Editing a minibinder against a RelE/ParE family toxin

The target is a type II toxin-antitoxin system RelE/ParE family toxin from Micrococcaceae.

Target sequence: MADQVKRQWRWYSPRNEGQPVAKRELLDLPKHGQGALIAAMKRYSTGSERSGEVKPIEDHLMELRTQVGNDPFRLIFFRDTPVHAIALHVFYKNQKKLPRQNKKIAKDRLKTWRQAHRDDVDTRD

Starting binder sequence: MEEEEFEQYKEFSLFFLEEGDYEFAFKPFLRALKEDLDLSNPEDRKKFERYKKMFKELIEEFKQ

Co-folded model of the target and the binder:
């Protein structure tokens, strides 16, 4: 009866025009990091993510976690709806712990996204 | 450009072509070509323009 839910990626942008900043962050990664994250995003969009590839990190934030050799690449996102995932922040992780700075960037972008879309939300806060 | 490297660019391009962001789809590949080519060299410029034309045609097919 219930079909597999497909997810659609959307990219955080602080403006209504120009290249979304999260896409620029992806483009700034080394090519092998770009490829790893794209593959992980494709898997997530079809519900075929690998074990350990998606982790909650706090509140509404989730993280795509990939590794190419010893190079960890991360994408922080949140699920705006059951079918829409918003890519907030893309980065190369150079430490074992999630750096406080990367988490703060994602949290600030989530806040900005919600403010920009508060009129589009059909639920009460 | 090595074939393994090209396949990575192709995966990037297909992802964003499906998303409908046609200009972004080929940015990494064209950037890599500019690094490998000397655009002051006429043969390299001709090669670069051939790739741009190929991508433009591919984009038009996706818009159908």
């Amino acid at each position: 009866m219930a079909d597999q839910v497909k997810r659609q990626w959307r990219w955080y942008s602080p403006r209504n025009e120009g290249q979304p900043v999260a896409k620029r962050e992806l483009l700034d990664l080394p090519k092998h990091g770009q490829g790893a994250l794209i593959a992980a995003m494709k898997r997530y969009s079809t519900g075929s993510e690998r074990s350990g590839e998606v982790k909650p990190i706090e509140d509404h934030l989730m993280e795509l976690r990939t590794q190419v050799g010893n190079d960890p690449f991360r994408l922080i996102f949140f699920r705006d709806t059951p079918v829409h995932a918003i890519a907030l922040h893309v980065f190369y992780k150079n430490q074992k712990k999630l750096p406080r700075q990367n988490k703060k960037i994602a949290k600030d972008r989530l806040k900005t996204w919600r403010q920009a879309h508060r009129d589009d939300v059909d639920t009460r806060d | 450009m090595e074939e393994e490297e090209f396949e990575q660019y192709k995966e990037f391009s297909l992802f964003f072509l499906e998303e409908g962001d046609y200009e972004f789809a080929f940015k990494p590949f064209l950037r890599a070509l500019k690094e490998d080519l000397d655009l002051s060299n006429p043969e390299d410029r001709k090669k670069f323009e051939r790739y741009k034309k190929m991508f433009k045609e591919l984009i038009e097919e996706f818009k159908q």

All structures and binding effects described here are computed predictions rather than measurements.

1. Q8E/F26E scores below the starting design, which serves as the reference. Binder Q8, in helix 1, lies against target K31, while F26, in helix 2, has no steady target contact. Both become acidic, and the complex cannot be modelled reliably, so neither edit can be singled out.

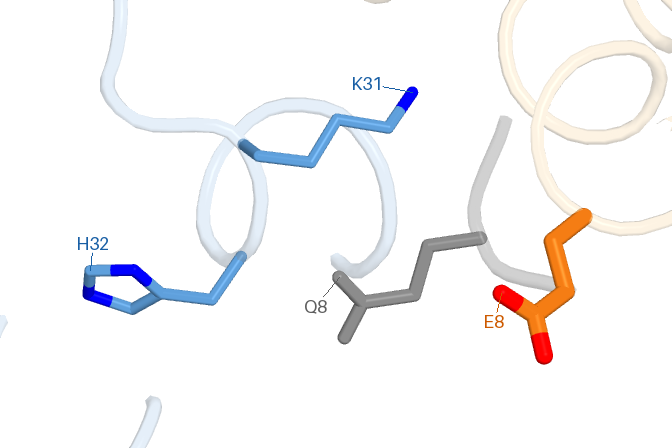
Q8E overlaid on the reference pose near target K31 and H32, with the old side chain gray, the new one orange and target residues blue. Each close-up shows one of several predicted models, with close polar atoms joined by dashes; some don't hold up in repeat predictions, and the text doesn't count them.

2. F15A/P28K falls far below the reference, with no dependable binding pose. In the reference, F15 in helix 1 covers target I38, M41 and K42, and P28 in helix 2 meets target L27. Removing the ring and placing a charge beside leucine could both cost nonpolar packing.

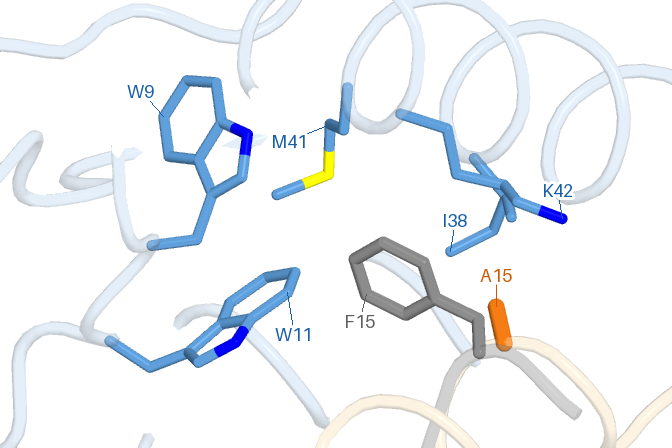
F15A overlaid on the reference pose, with target W9, W11, I38, M41 and K42.

3. Q8E/R31K scores about level with the reference and is not kept. E8 stays against target K31 and adds a salt bridge to it, but in helix 2 the binder's new K31 loses the contact arginine made with target L27. The two effects may cancel, or both may be small.

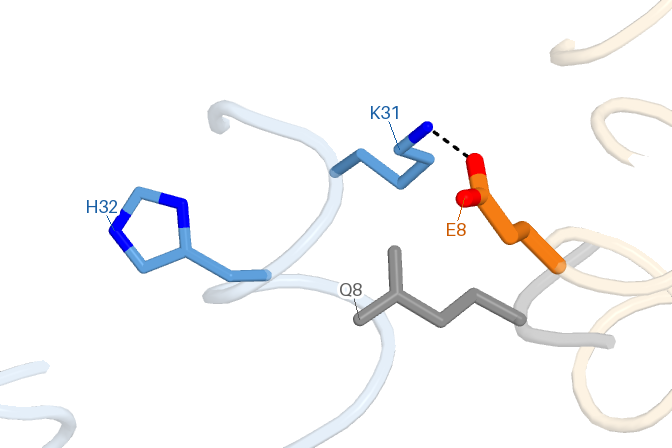
Q8E beside target K31 and H32.

4. F16V/D21Q/P28W scores far below the reference, and its placement is uncertain. Binder F16 normally nestles among target W11, K23, L26 and I38, while D21, in the loop after helix 1, pairs with target K23. Valine probably underfills the site, glutamine lacks the charge, and tryptophan may crowd target L27.

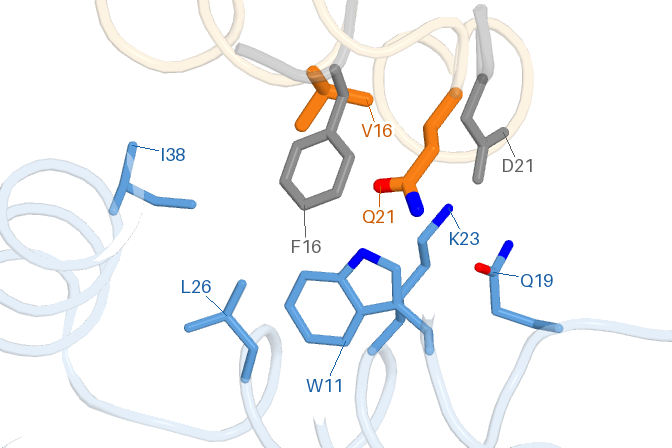
F16V/D21Q overlaid on the reference pose, with target W11, Q19, K23, L26 and I38.

5. F12L/P28M scores above the reference and replaces it. In helix 1, position 12 trades target L26 for K31 and keeps Q34. M28 reaches target L26, Q34 and I38, where proline met only L27. Methionine's flexible, nonpolar chain plausibly suits this patch, and removing proline may steady helix 2. Binder R31 also gains a salt bridge to target D28, and A32 and E35 engage target K31, although Y9 loses that residue and F15 loses target M41.

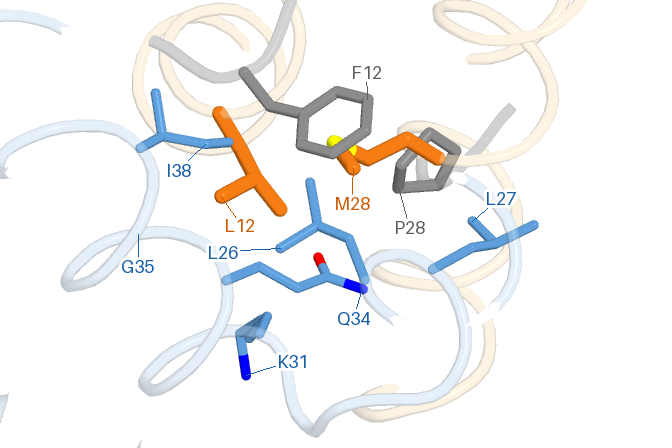
F12L/P28M among target L26, L27, K31, Q34, G35 and I38.

6. With F16Q/E19K, the design drops far below the reference and has no reliable pose. Glutamine replaces the ring packed between target W11 and L26. Binder E19, in helix 1, hydrogen-bonds to target W11 and forms a salt bridge with K23, so a lysine there would face a like charge.

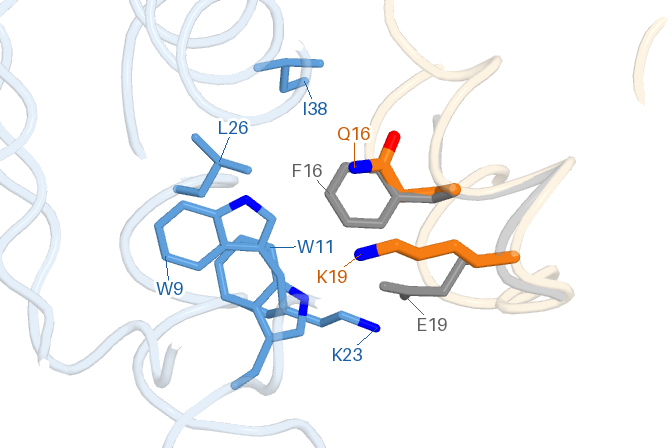
F16Q/E19K overlaid on the reference pose, with target W9, W11, K23, L26 and I38.

7. E19Q/M28A/M54R also lands far below the reference, without a convincing complex. It removes the charge facing target K23 and shortens the side chain reaching target L26, Q34 and I38. Either loss could matter, whereas binder M54, in helix 3, has no regular target contact to lose.

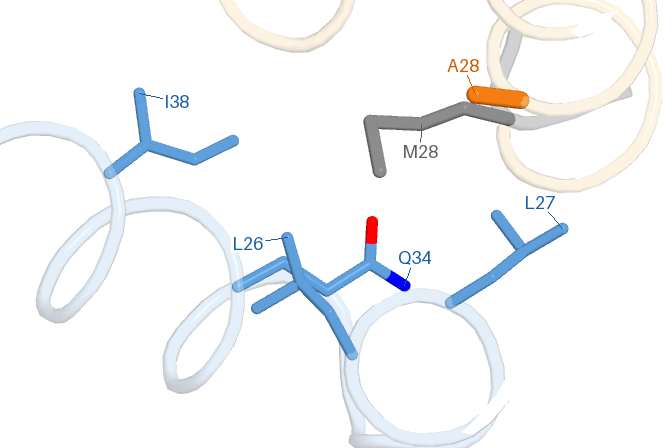
M28A with target L26, L27, Q34 and I38.

8. R31K/S40N scores above the reference and is carried forward. Binder K31 gives up arginine's salt bridge to target D28, but hydrogen-bonds to the backbone of target L27 and L29 and rests against L27 and D28. Lysine's compact ammonium group may suit the carbonyls at this helix end. These bonds are absent in design 3, so the intervening F12L/P28M may enable them. Loop residue 40 stays off the target, and its contribution is unknown.

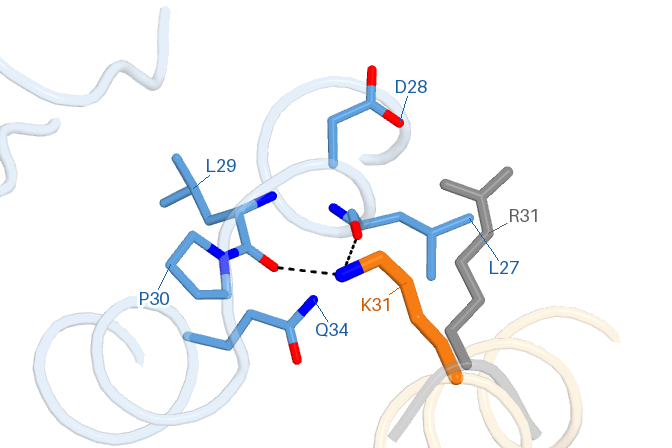
R31K beside target L27, D28, L29, P30 and Q34.

9. Q8E/E19Q scores below the reference. Position 8 now makes no lasting contact with either side chain. Q19 loses the salt bridge to target K23 and the hydrogen bond to W11, which it merely grazes, suggesting that the carboxylate matters. Binder M28 also loses target Q34, and E35 loses its hydrogen bond to the backbone of target K31.

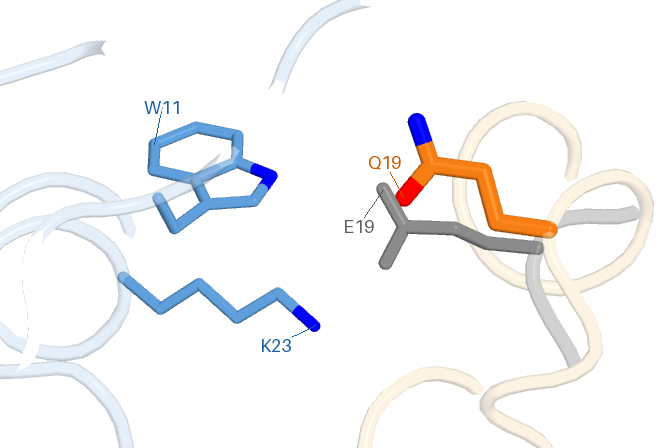
E19Q with target W11 and K23.

10. E19S/K31S/A32Y comes out far below the reference, with its binding mode unresolved. The serines are probably too short to preserve E19's bonds to target W11 and K23 or the lysine's bonds to the target backbone. Tyrosine may also be too bulky where binder A32 meets target K31.

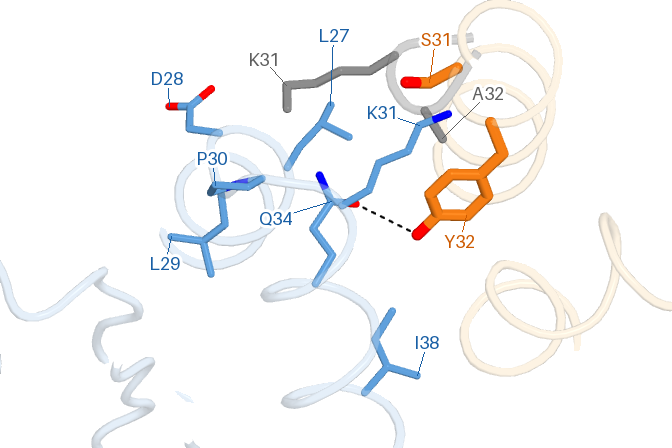
K31S/A32Y near target L27, D28, L29, P30, K31, Q34 and I38.

11. M1S/F55L scores above the reference and takes its place. Neither the binder's first residue nor position 55 in helix 3 holds a target contact, before or after. The contacts do not explain the gain, though an effect on the binder's own fold is possible.

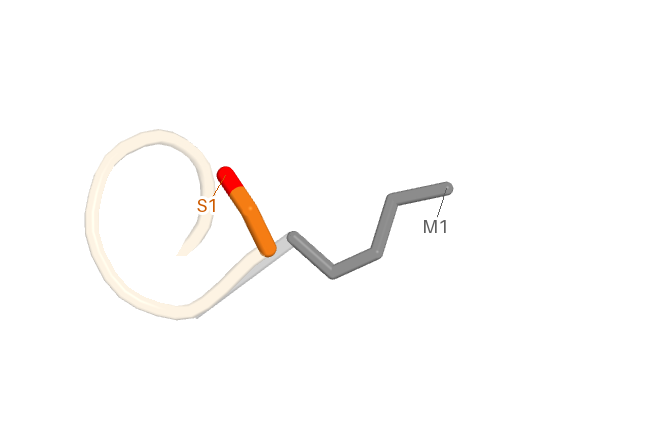
M1S, with no target residue close enough to draw.

12. F15I/K27T/D36W scores far below the reference and yields no trustworthy pose. Isoleucine stays nonpolar but may not span target I38, M41 and K42 as the ring does. In helix 2, threonine shortens the chain lying against target L27, and tryptophan removes the salt bridge that D36 now makes with target K31.

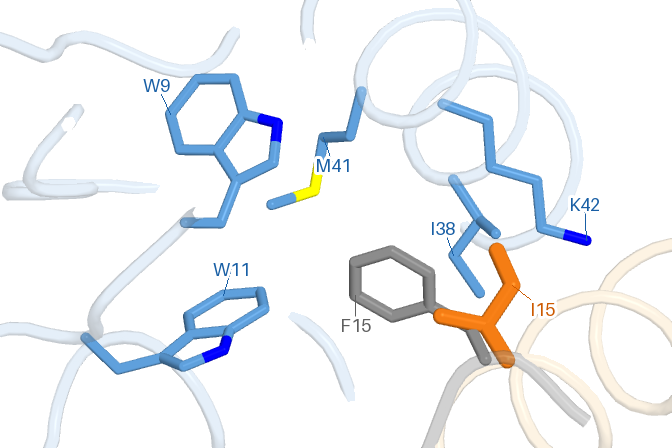
F15I overlaid on the reference pose, with target W9, W11, I38, M41 and K42.

13. E11P/M54R roughly matches the reference, which stays in place. Binder P11 only brushes target I38, R54 remains away from the interface, and M28 picks up target L26. Proline often disrupts helices, yet seems tolerated here in helix 1. The result also suggests that M54R is not the main problem in design 7.

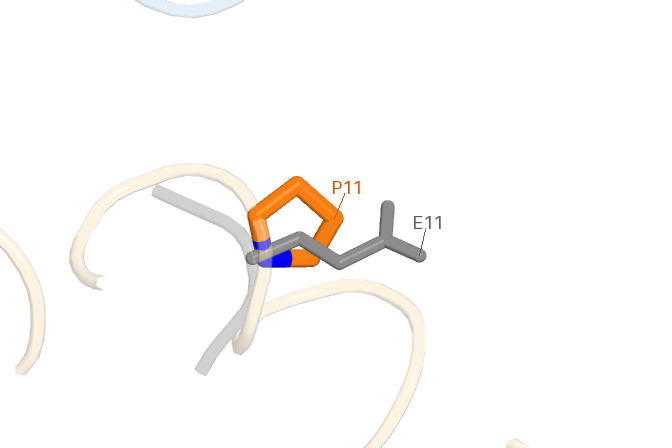
E11P, with no target residue near enough to show.

14. F24Q/K31H falls far below the reference, leaving the complex poorly defined. Binder F24, in helix 2, lies across target Q19, K23 and L27, and glutamine offers them less nonpolar surface. Histidine, shorter than lysine and usually neutral, probably cannot reproduce the bonds to the backbone of target L27 and L29.

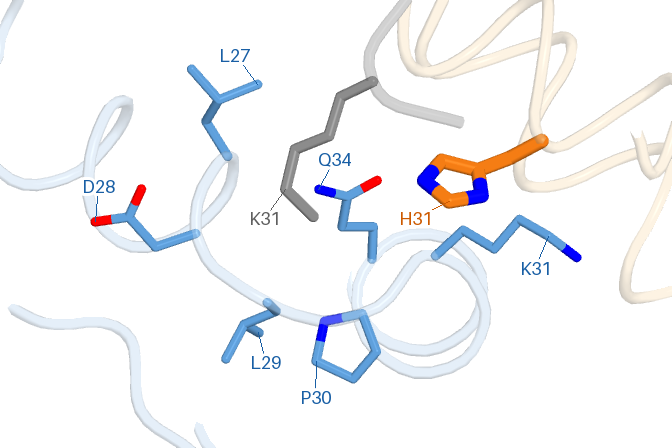
K31H overlaid on the reference pose, with target L27, D28, L29, P30, K31 and Q34.

15. For K27R/E35R, the design scores far below the reference and finds no settled pose. Arginine keeps the charge of binder K27 but changes its shape against target L27. E35R is the likelier culprit, since it puts a positive charge where glutamate contacts target P30 and K31 and hydrogen-bonds to the latter's backbone.

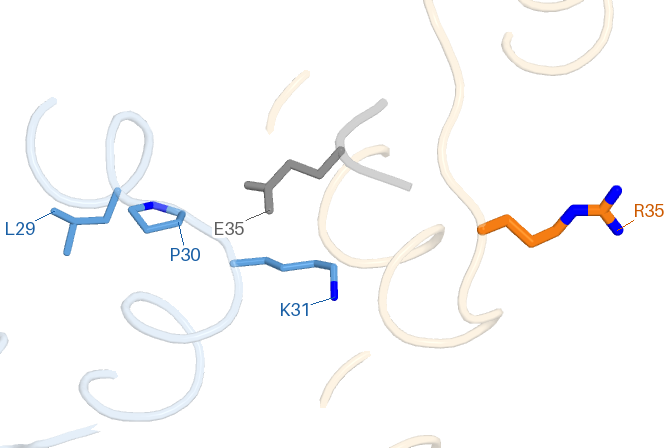
E35R overlaid on the reference pose, with target L29, P30 and K31.

16. E19Q/K56E scores far below the reference, with no credible placement. Binder K56, in helix 3, has no steady target contact, while E19Q again removes the charge paired with target K23. The drop is larger than in design 9, so K56E or the edits kept since then may also contribute.

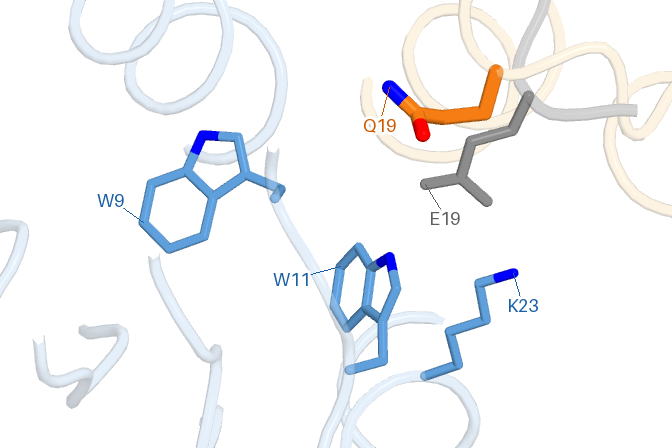
E19Q overlaid on the reference pose, with target W9, W11 and K23.

17. F24A/M28E/K31Y sits far below the reference and cannot be docked with confidence. All three original side chains touch target L27. Alanine removes a ring, glutamate brings charge to a largely nonpolar contact, and tyrosine replaces the ammonium group bonded to the target backbone. Their separate costs are unknown.

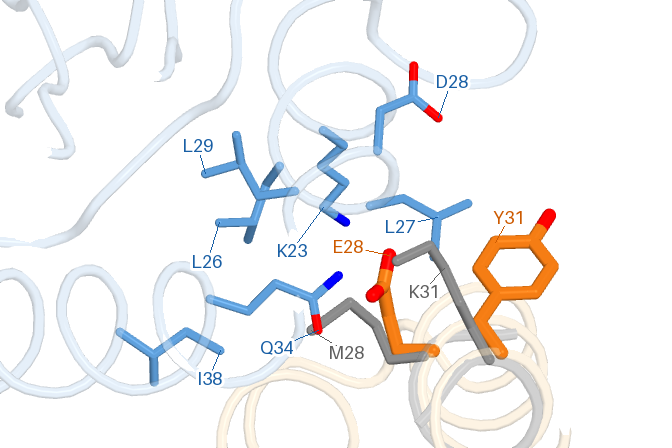
M28E/K31Y overlaid on the reference pose, with target K23, L26, L27, D28, L29, Q34 and I38.

18. S13A/F26E/L33A scores above the reference and is kept. None of these positions, in helices 1 and 2, steadily touches the target before or after. Binder M28 gains target L26 while F16 loses I38, which does not clearly explain the improvement. F26E also appears in the lower-scoring design 1, so its effect may depend on the accompanying residues.

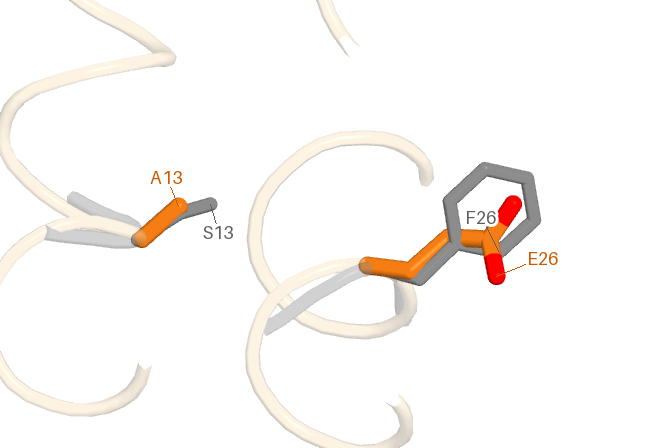
S13A/F26E, with no target residue within drawing range.

Design 18 is the best overall, scoring far above the start with a confidently predicted interface. It carries M1S/F12L/S13A/F26E/P28M/R31K/L33A/S40N/F55L.

Final binder sequence: SEEEEFEQYKELALFFLEEGDYEFAEKMFLKAAKEDLDLNNPEDRKKFERYKKMLKELIEEFKQ

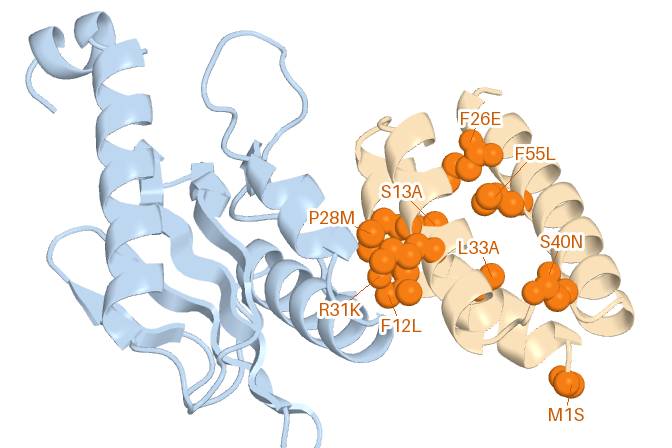
The whole final complex, with the target pale blue, the binder pale orange and side chains that differ from the start as orange spheres.

The predictions favor a binder that grips this target with two helices, combining nonpolar packing with well-placed charges. Aromatic F15 covers target W9, I38, M41 and K42, F16 meets target W11, K23 and L26, and F24 lies against target K23 and L27. Flexible, nonpolar M28 spans target L26, L27 and Q34, supported by binder L12 on Q34 and the long chain of binder K27 on L27.

Acidic side chains are favored opposite the target's lysines: E19 and D21 at target K23, and E35 and D36 at target K31, where binder A32 supplies a small packing residue. E19 also bonds to target W11, and every design that replaces it scores lower. At binder position 31, the preferred residue is a lysine that reaches the backbone of target L27 and L29.

The predictions argue against shrinking the three phenylalanines, placing charge at position 28, removing or reversing the interface acids, and swapping binder K31 for a short or aromatic residue. Because every design combines edits, these preferences are inferences about individual positions. Positions away from the interface are also worth varying, since some predicted gains arise there.